Side-chain changes in a nanobody directed at a putative Se/S carrier protein

The target was the putative Se/S carrier protein-like domain-containing protein from Syntrophomonadaceae.

Target sequence: MDKSLFRTNDYCLFTFGSTSHALKAEAHLKRIGANFITIPTLREISASCGLSIKMYCDNREAYYCSIKENNILVDGVYHVTKRGNKLELQKIEGK

Starting nanobody, numbered sequentially rather than by an antibody scheme: QVQLQESGGGLVQAGGSLRLSCAASGSTFSNLIMGWYRQAPGKEREFVAAIDIFGTTDYADSVKGRFTISRDNAKNTVYLQMNSLKPEDTAVYYCAVTDFREGERLYWGQGTQVTVSS

All structures and binding effects described here were predicted by computation, and none was measured in a laboratory.

1. The first mutant carried F29→I in CDR1, where the phenylalanine had only grazed target P40. Predicted affinity rose, and the change was kept. I29 made no lasting contact with the target, but binder I33 replaced L32 against target P40, and binder D52 settled against target I37. Target K82 gained packing from binder E104 while losing a hydrogen bond to the G103 backbone. The benefit was probably indirect, arising from how the loops sat.

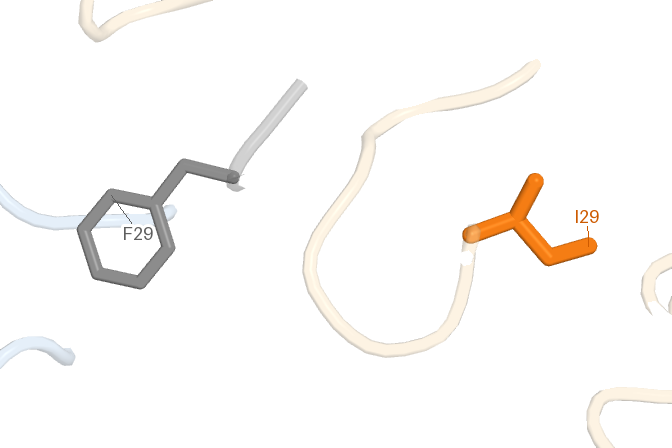
F29→I, with the old side chain gray and the new one orange; target residues, blue in the close-ups, are here too distant to be drawn. Only one of the repeated predictions is pictured each time, with dashes for its possible hydrogen bonds; a bond that most other predictions lack is treated as absent in the text.

2. G103→D altered a CDR3 glycine that lay loosely beside target E44, K82, N85 and L87. The mutant underperformed the best design so far in silico. D103 formed a salt bridge with target K82, and binder R101 formed one with target E44, but binder E104 lost its hold on target Y11 and its backbone hydrogen bond to K82. The new charge pairs apparently did not repay the disturbance to E104.

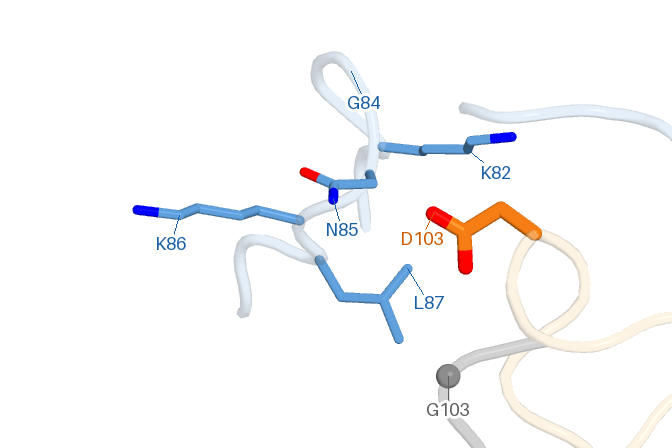
G103→D, shown with target K82, N85 and L87.

3. F100→G removed a CDR3 ring that rested on target I39, P40 and L42. The modelled interaction became weaker. Glycine scarcely reached this hydrophobic patch, and binder E104 lost contacts with target K82 and L87. The ring therefore seemed both to cover nonpolar surface and to steady the rest of the loop.

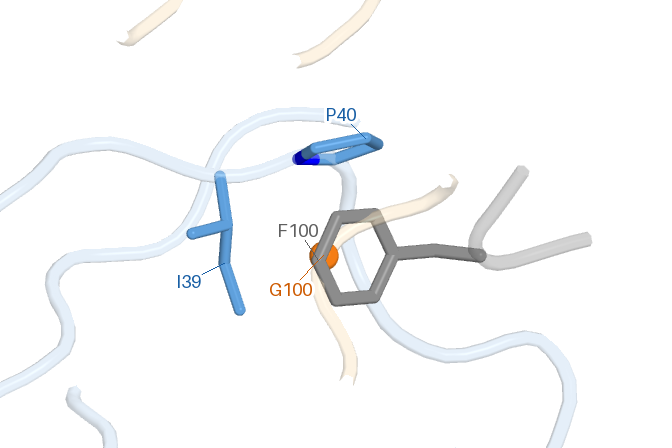
F100→G beside target I39 and P40.

4. F100→Y added a hydroxyl to the same ring over target I39, P40 and L42. The modelled interface improved, and this became the best design so far. Y100 preserved the hydrophobic contacts while packing against target K54 and hydrogen bonding to it. Nearby, binder R101 met target P40, and binder E102 formed a salt bridge with target R43. Tyrosine probably suited this site because the nonpolar patch had a lysine at its edge.

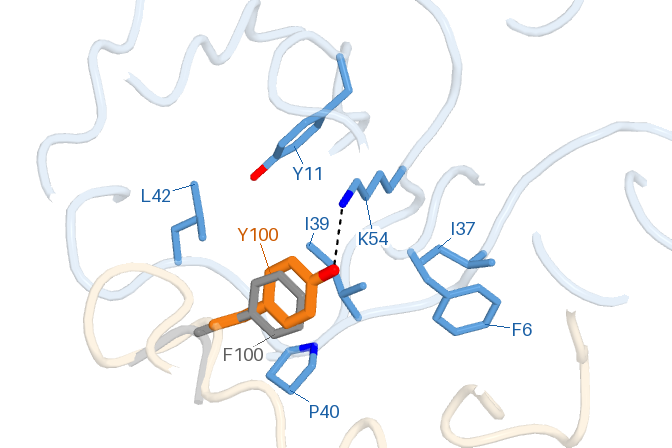
F100→Y among target I39, P40, L42 and K54.

5. A50→E lengthened and charged a CDR2 residue that sat against target F6. Predicted affinity fell sharply, and no reliable binding arrangement emerged. A likely explanation was that glutamate needed more room than alanine and would have had to shed water beside an aromatic ring.

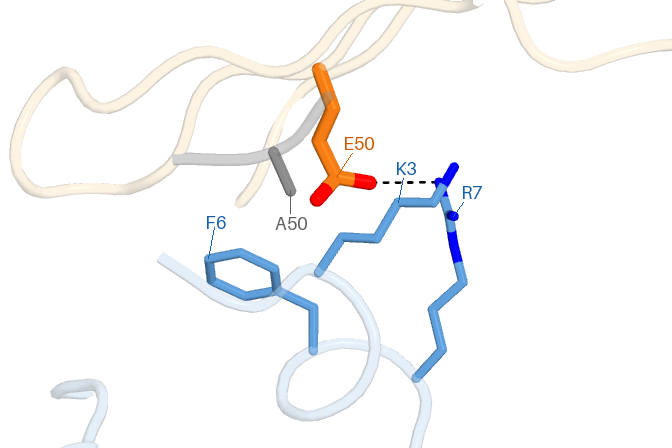
A50→E with target K3, F6 and R7.

6. This mutant combined D52→Y, F54→Y, D58→S and Y100→D. Binder D52 had hydrogen bonded to the backbone of target T38, F54 had lain against target L23, E26, T38 and L51, D58 had bonded to target S4, and Y100 had covered the patch around target P40. The modelled interface deteriorated severely. The nanobody adopted a different pose, with Y52 and S58 bonding to the backbone of target A62, Y54 against target R31 and I32, and D100 hardly engaged. Losing several anchors together probably displaced it, though no single change could be blamed.

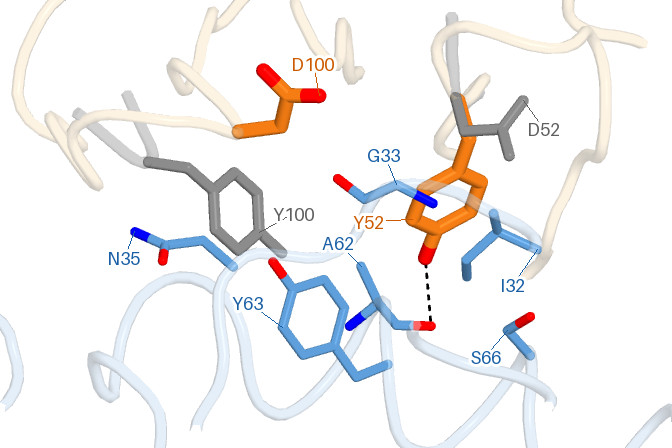
Y100→D and D52→Y, shown with target I32, G33, N35, A62 and Y63.

7. A50→S, D52→K, F54→W and G103→Y were made together. Binder A50 and D52 had both touched target F6, F54 had reached the target helix bearing L23 and E26, and G103 had skirted target K82 and L87. Predicted affinity decreased greatly, and the nanobody could not be placed with confidence. Every replacement was larger than the original and one reversed a charge, so crowding and electrostatics were both plausible causes.

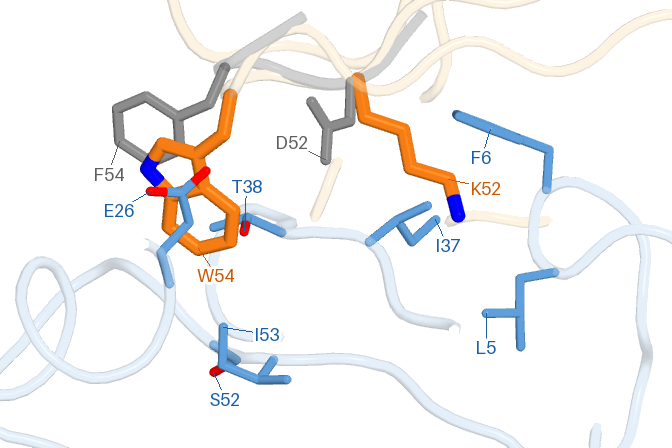
F54→W and D52→K, overlaid on the earlier pose near target F6, E26, I37 and T38.

8. T56→H replaced a CDR2 threonine in faint contact with target F6, K30, F36 and I37. The modelled interaction weakened. H56 packed against target F36 and hydrogen bonded to its backbone, but the backbone of binder F54 lost its bond to target K30. In this version of the loop, accommodating histidine may have cost the neighbouring phenylalanine its best position.

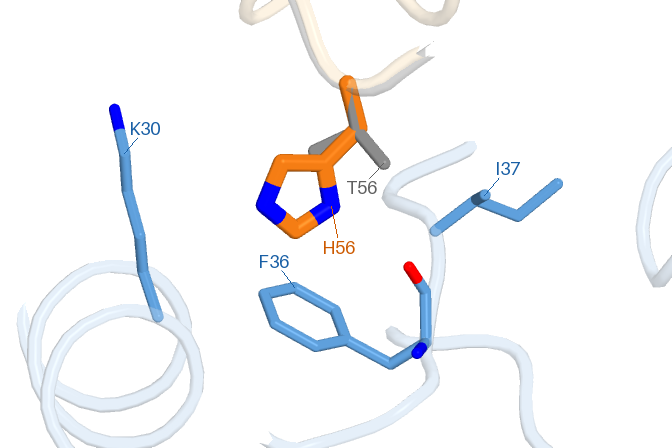
T56→H next to target K30, F36 and I37.

9. D52→K was then made alone, removing the aspartate that touched target F6 and I37 and bonded to the backbone of target T38. The mutant underperformed badly in silico, yielding no dependable complex. A short carboxylate can accept a hydrogen bond from a backbone amide, whereas the long, positive lysine side chain cannot, which probably explained the loss. This change could by itself have accounted for the result of mutant 7.

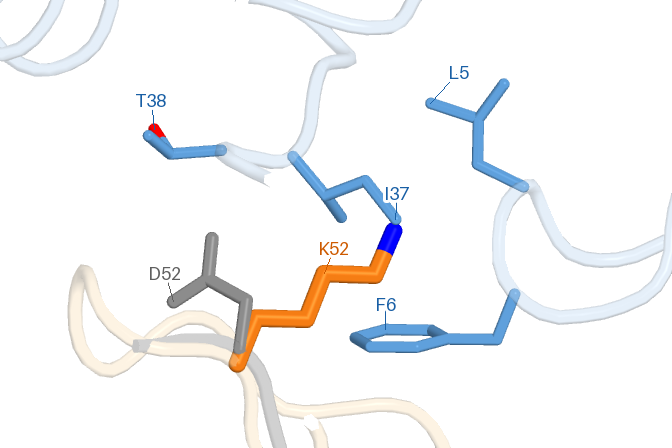
D52→K, overlaid on the earlier pose with target L5, F6, I37 and T38.

10. The next mutant carried A50→R, I51→P, T56→S and R101→Q. Binder A50 had rested on target F6, which I51 and T56 only brushed, while R101 had touched target P40 and bonded through its backbone to target R43. Predicted affinity fell steeply, and no convincing pose was found. Any relief of repulsion between the two arginines was presumably outweighed by bulk at position 50 or by proline distorting CDR2, although the effects could not be separated.

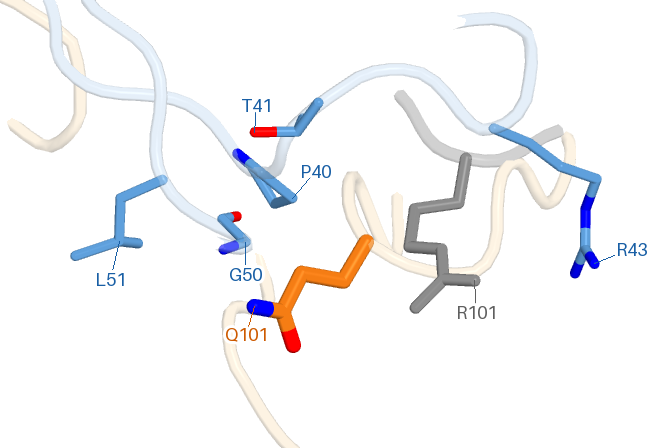
R101→Q, overlaid on the earlier pose beside target P40, T41 and R43.

11. I33→V, F54→L, T56→N and R101→G spanned all three loops. Binder I33 had contacted target F6, I39 and P40, F54 and T56 had lain by the target helix, and R101 had met target P40 and R43. The modelled interaction became much weaker. V33 retained only target F6, L54 gave up target L51 and K30, and G101 was nearly out of contact. N56 did hydrogen bond to target E26 and K30. A loosening of CDR3 by glycine was one possible cause, but it was not tested alone.

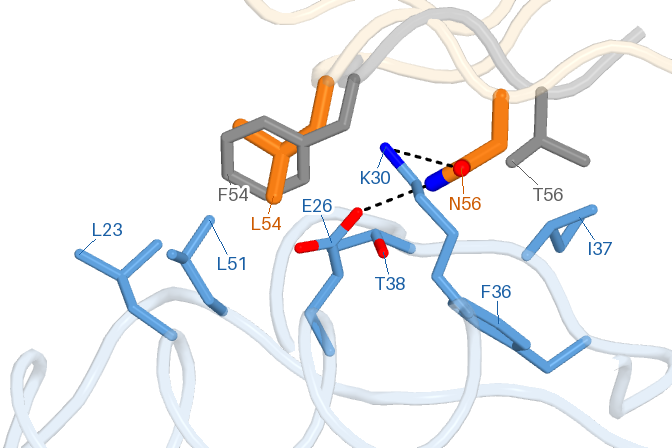
F54→L and T56→N, with target L23, E26, K30, F36 and T38.

12. N31→D, I53→L, F54→H and Y100→K came as a group. Binder N31 had grazed target P40, I53 and F54 had both touched target T38, and Y100 had bonded to target K54. Predicted affinity decreased markedly, leaving the binding geometry unresolved. Lysine at position 100 would have brought a positive charge toward target K54 while removing the ring, a plausible but unisolated cause.

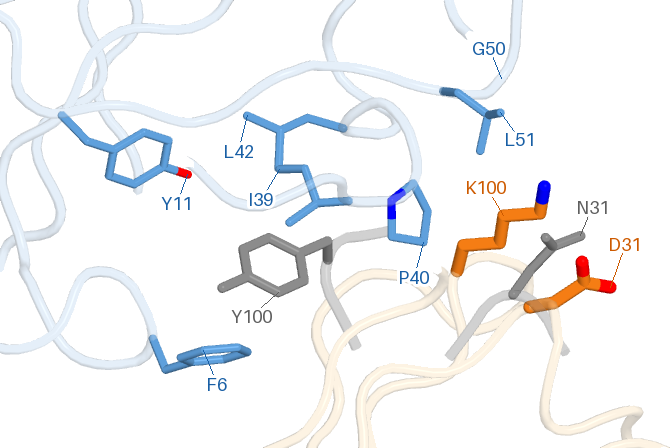
Y100→K and N31→D, overlaid on the earlier pose near target Y11, I39, P40 and L42.

13. I33→V, on its own, shortened the side chain that lay against target F6, I39 and P40. Predicted affinity was essentially unchanged, and the best design so far retained isoleucine. V33 still met target F6, suggesting that the reach to I39 and P40 was dispensable here and that this change alone did not explain mutant 11.

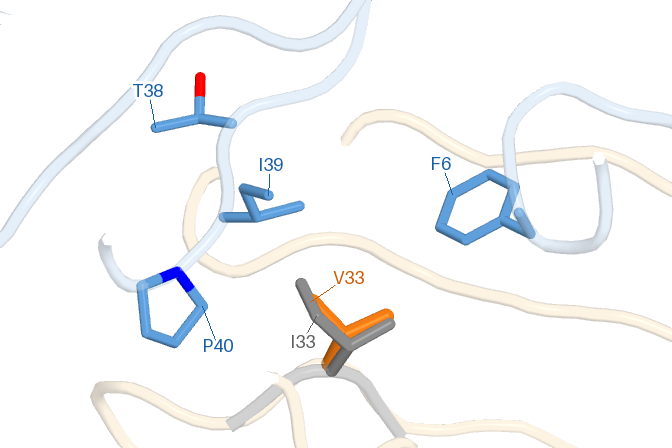
I33→V with target F6, T38, I39 and P40.

14. D58→A removed a CDR2 carboxylate that hydrogen bonded to target S4 and bordered target F6. The mutant underperformed by a wide margin in silico, with no trustworthy placement on the target. The polar contact may have helped to secure the target's N-terminal segment, which alanine's methyl group could not do.

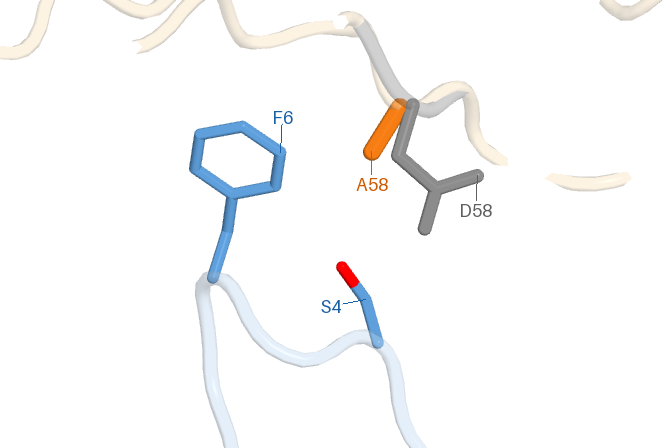
D58→A, overlaid on the earlier pose beside target S4 and F6.

15. This mutant joined I33→V, M34→A, F54→L and T56→H. Binder M34 had made no lasting target contact, I33 had touched target F6, I39 and P40, and F54 and T56 had lain near target K30. It outperformed the best design so far in silico, and all four changes were carried forward. V33 rested on target F6, which A34 just reached. L54 packed against target E26 and T38, and H56 against target K30 and F36. Binder framework residue Y37 gained hydrogen bonds to target D2 and S4, while binder F47 left target R7 and binder D52 and D58 left F6. Since I33→V alone had been neutral and T56→H unfavourable, the gain seemed to depend on the combination, perhaps through a reseating of the target's N-terminal segment.

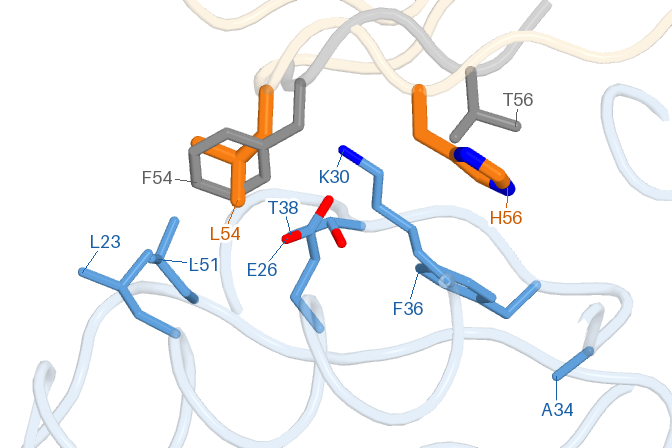
F54→L and T56→H among target L23, E26, K30, F36 and T38.

16. Y100→W enlarged the ring that covered target I39, P40 and L42 and hydrogen bonded to target K54. The modelled interface deteriorated greatly. W100 touched the same residues but made no such bond. Binder R101 came away from target P40, and binder E104 from target L87, although E104 gained a salt bridge with K54. Both the missing hydroxyl and displacement of CDR3 by the wider ring probably contributed.

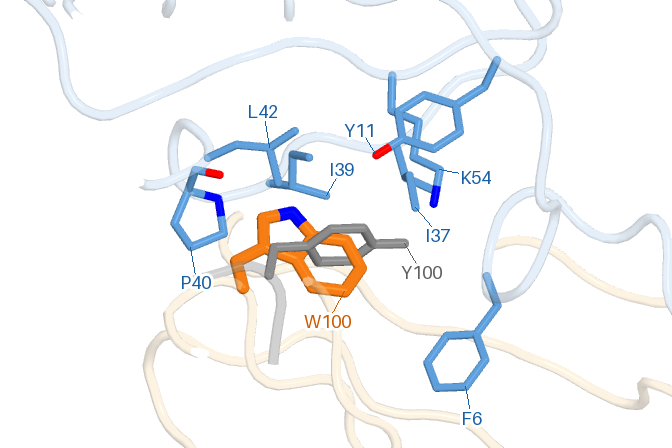
Y100→W, shown with target I39, P40, L42 and K54.

17. G35→Y placed a large side chain at the end of CDR1, where glycine had scarcely met target F6. Predicted affinity fell. Y35 packed against F6 and bonded to its backbone, and binder F47 and D52 regained contacts, but binder Y37 lost its interactions with target D2 and S4. The two tyrosines may have competed for the same target segment.

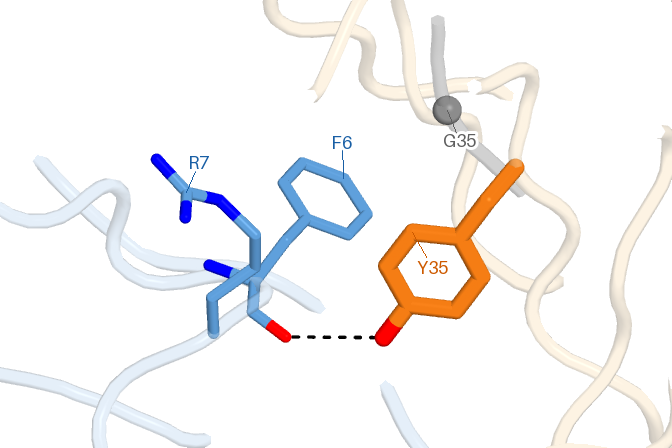
G35→Y beside target F6 and R7.

18. G103→P replaced the glycine whose backbone by then hydrogen bonded to target K82. The modelled interaction became far weaker. P103 lay against target L42, the bond to K82 disappeared, and binder E102 lost its salt bridge with target R43. Together with G103→D, this suggested that the loop relied on glycine's small size or backbone freedom.

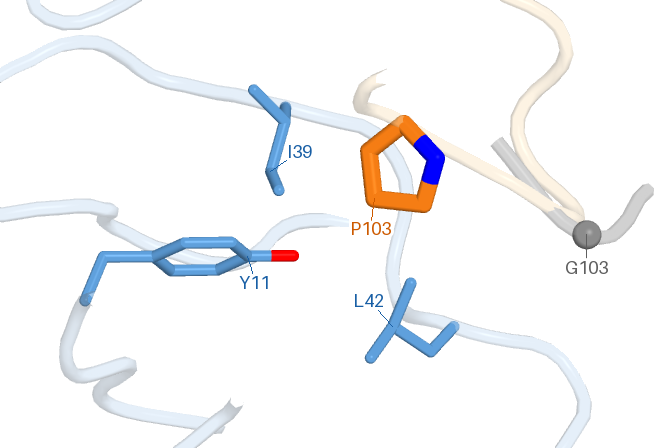
G103→P with target Y11, I39 and L42.

The best design overall was mutant 15, which carried F29→I, I33→V, M34→A, F54→L, T56→H and F100→Y. Its predicted affinity was far higher than that of the starting nanobody, and its interface was modelled with confidence.

Final sequence: QVQLQESGGGLVQAGGSLRLSCAASGSTISNLVAGWYRQAPGKEREFVAAIDILGHTDYADSVKGRFTISRDNAKNTVYLQMNSLKPEDTAVYYCAVTDYREGERLYWGQGTQVTVSS

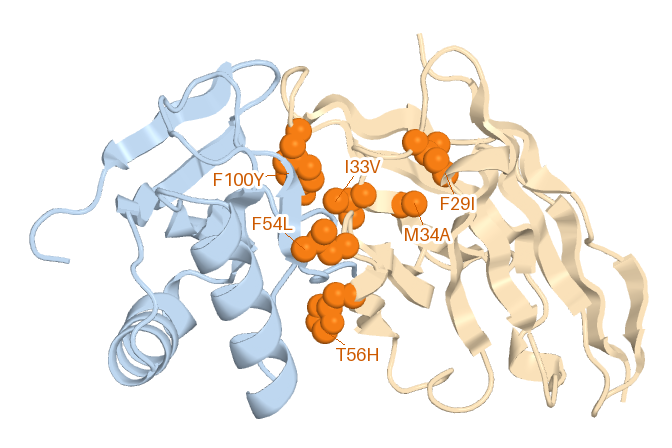
The whole final complex, with the target pale blue, the binder pale orange and the side chains that differ from the start as orange spheres.

In CDR3, the predictions favoured tyrosine at position 100, covering target I39, P40 and L42 while hydrogen bonding to target K54. They also favoured glycine at 103, within a loop that paired binder E102 with target R43 and set binder E104 against target Y11, K82 and L87. Around target F6, they preferred compact binder residues: valine or isoleucine at 33, glycine at 35 and alanine at 50. Aspartate was preferred over the replacements tried at binder position 52, where it bonded to the backbone of target T38, and at 58, although the latter was tested only before binder Y37 engaged target D2 and S4. Leucine at 54 and histidine at 56, facing the target helix, were supported only in combination with binder V33 and A34, while isoleucine at 29 appeared to help from outside the interface.

The predictions disfavoured long charged side chains at binder positions 50 and 52, removal of the ring at 100 or its enlargement to tryptophan, and aspartate or proline at 103. A new contact was not enough in itself, since G103→D, G35→Y and the lone T56→H each added one, disrupted a neighbour's hydrogen bonding and lowered predicted affinity.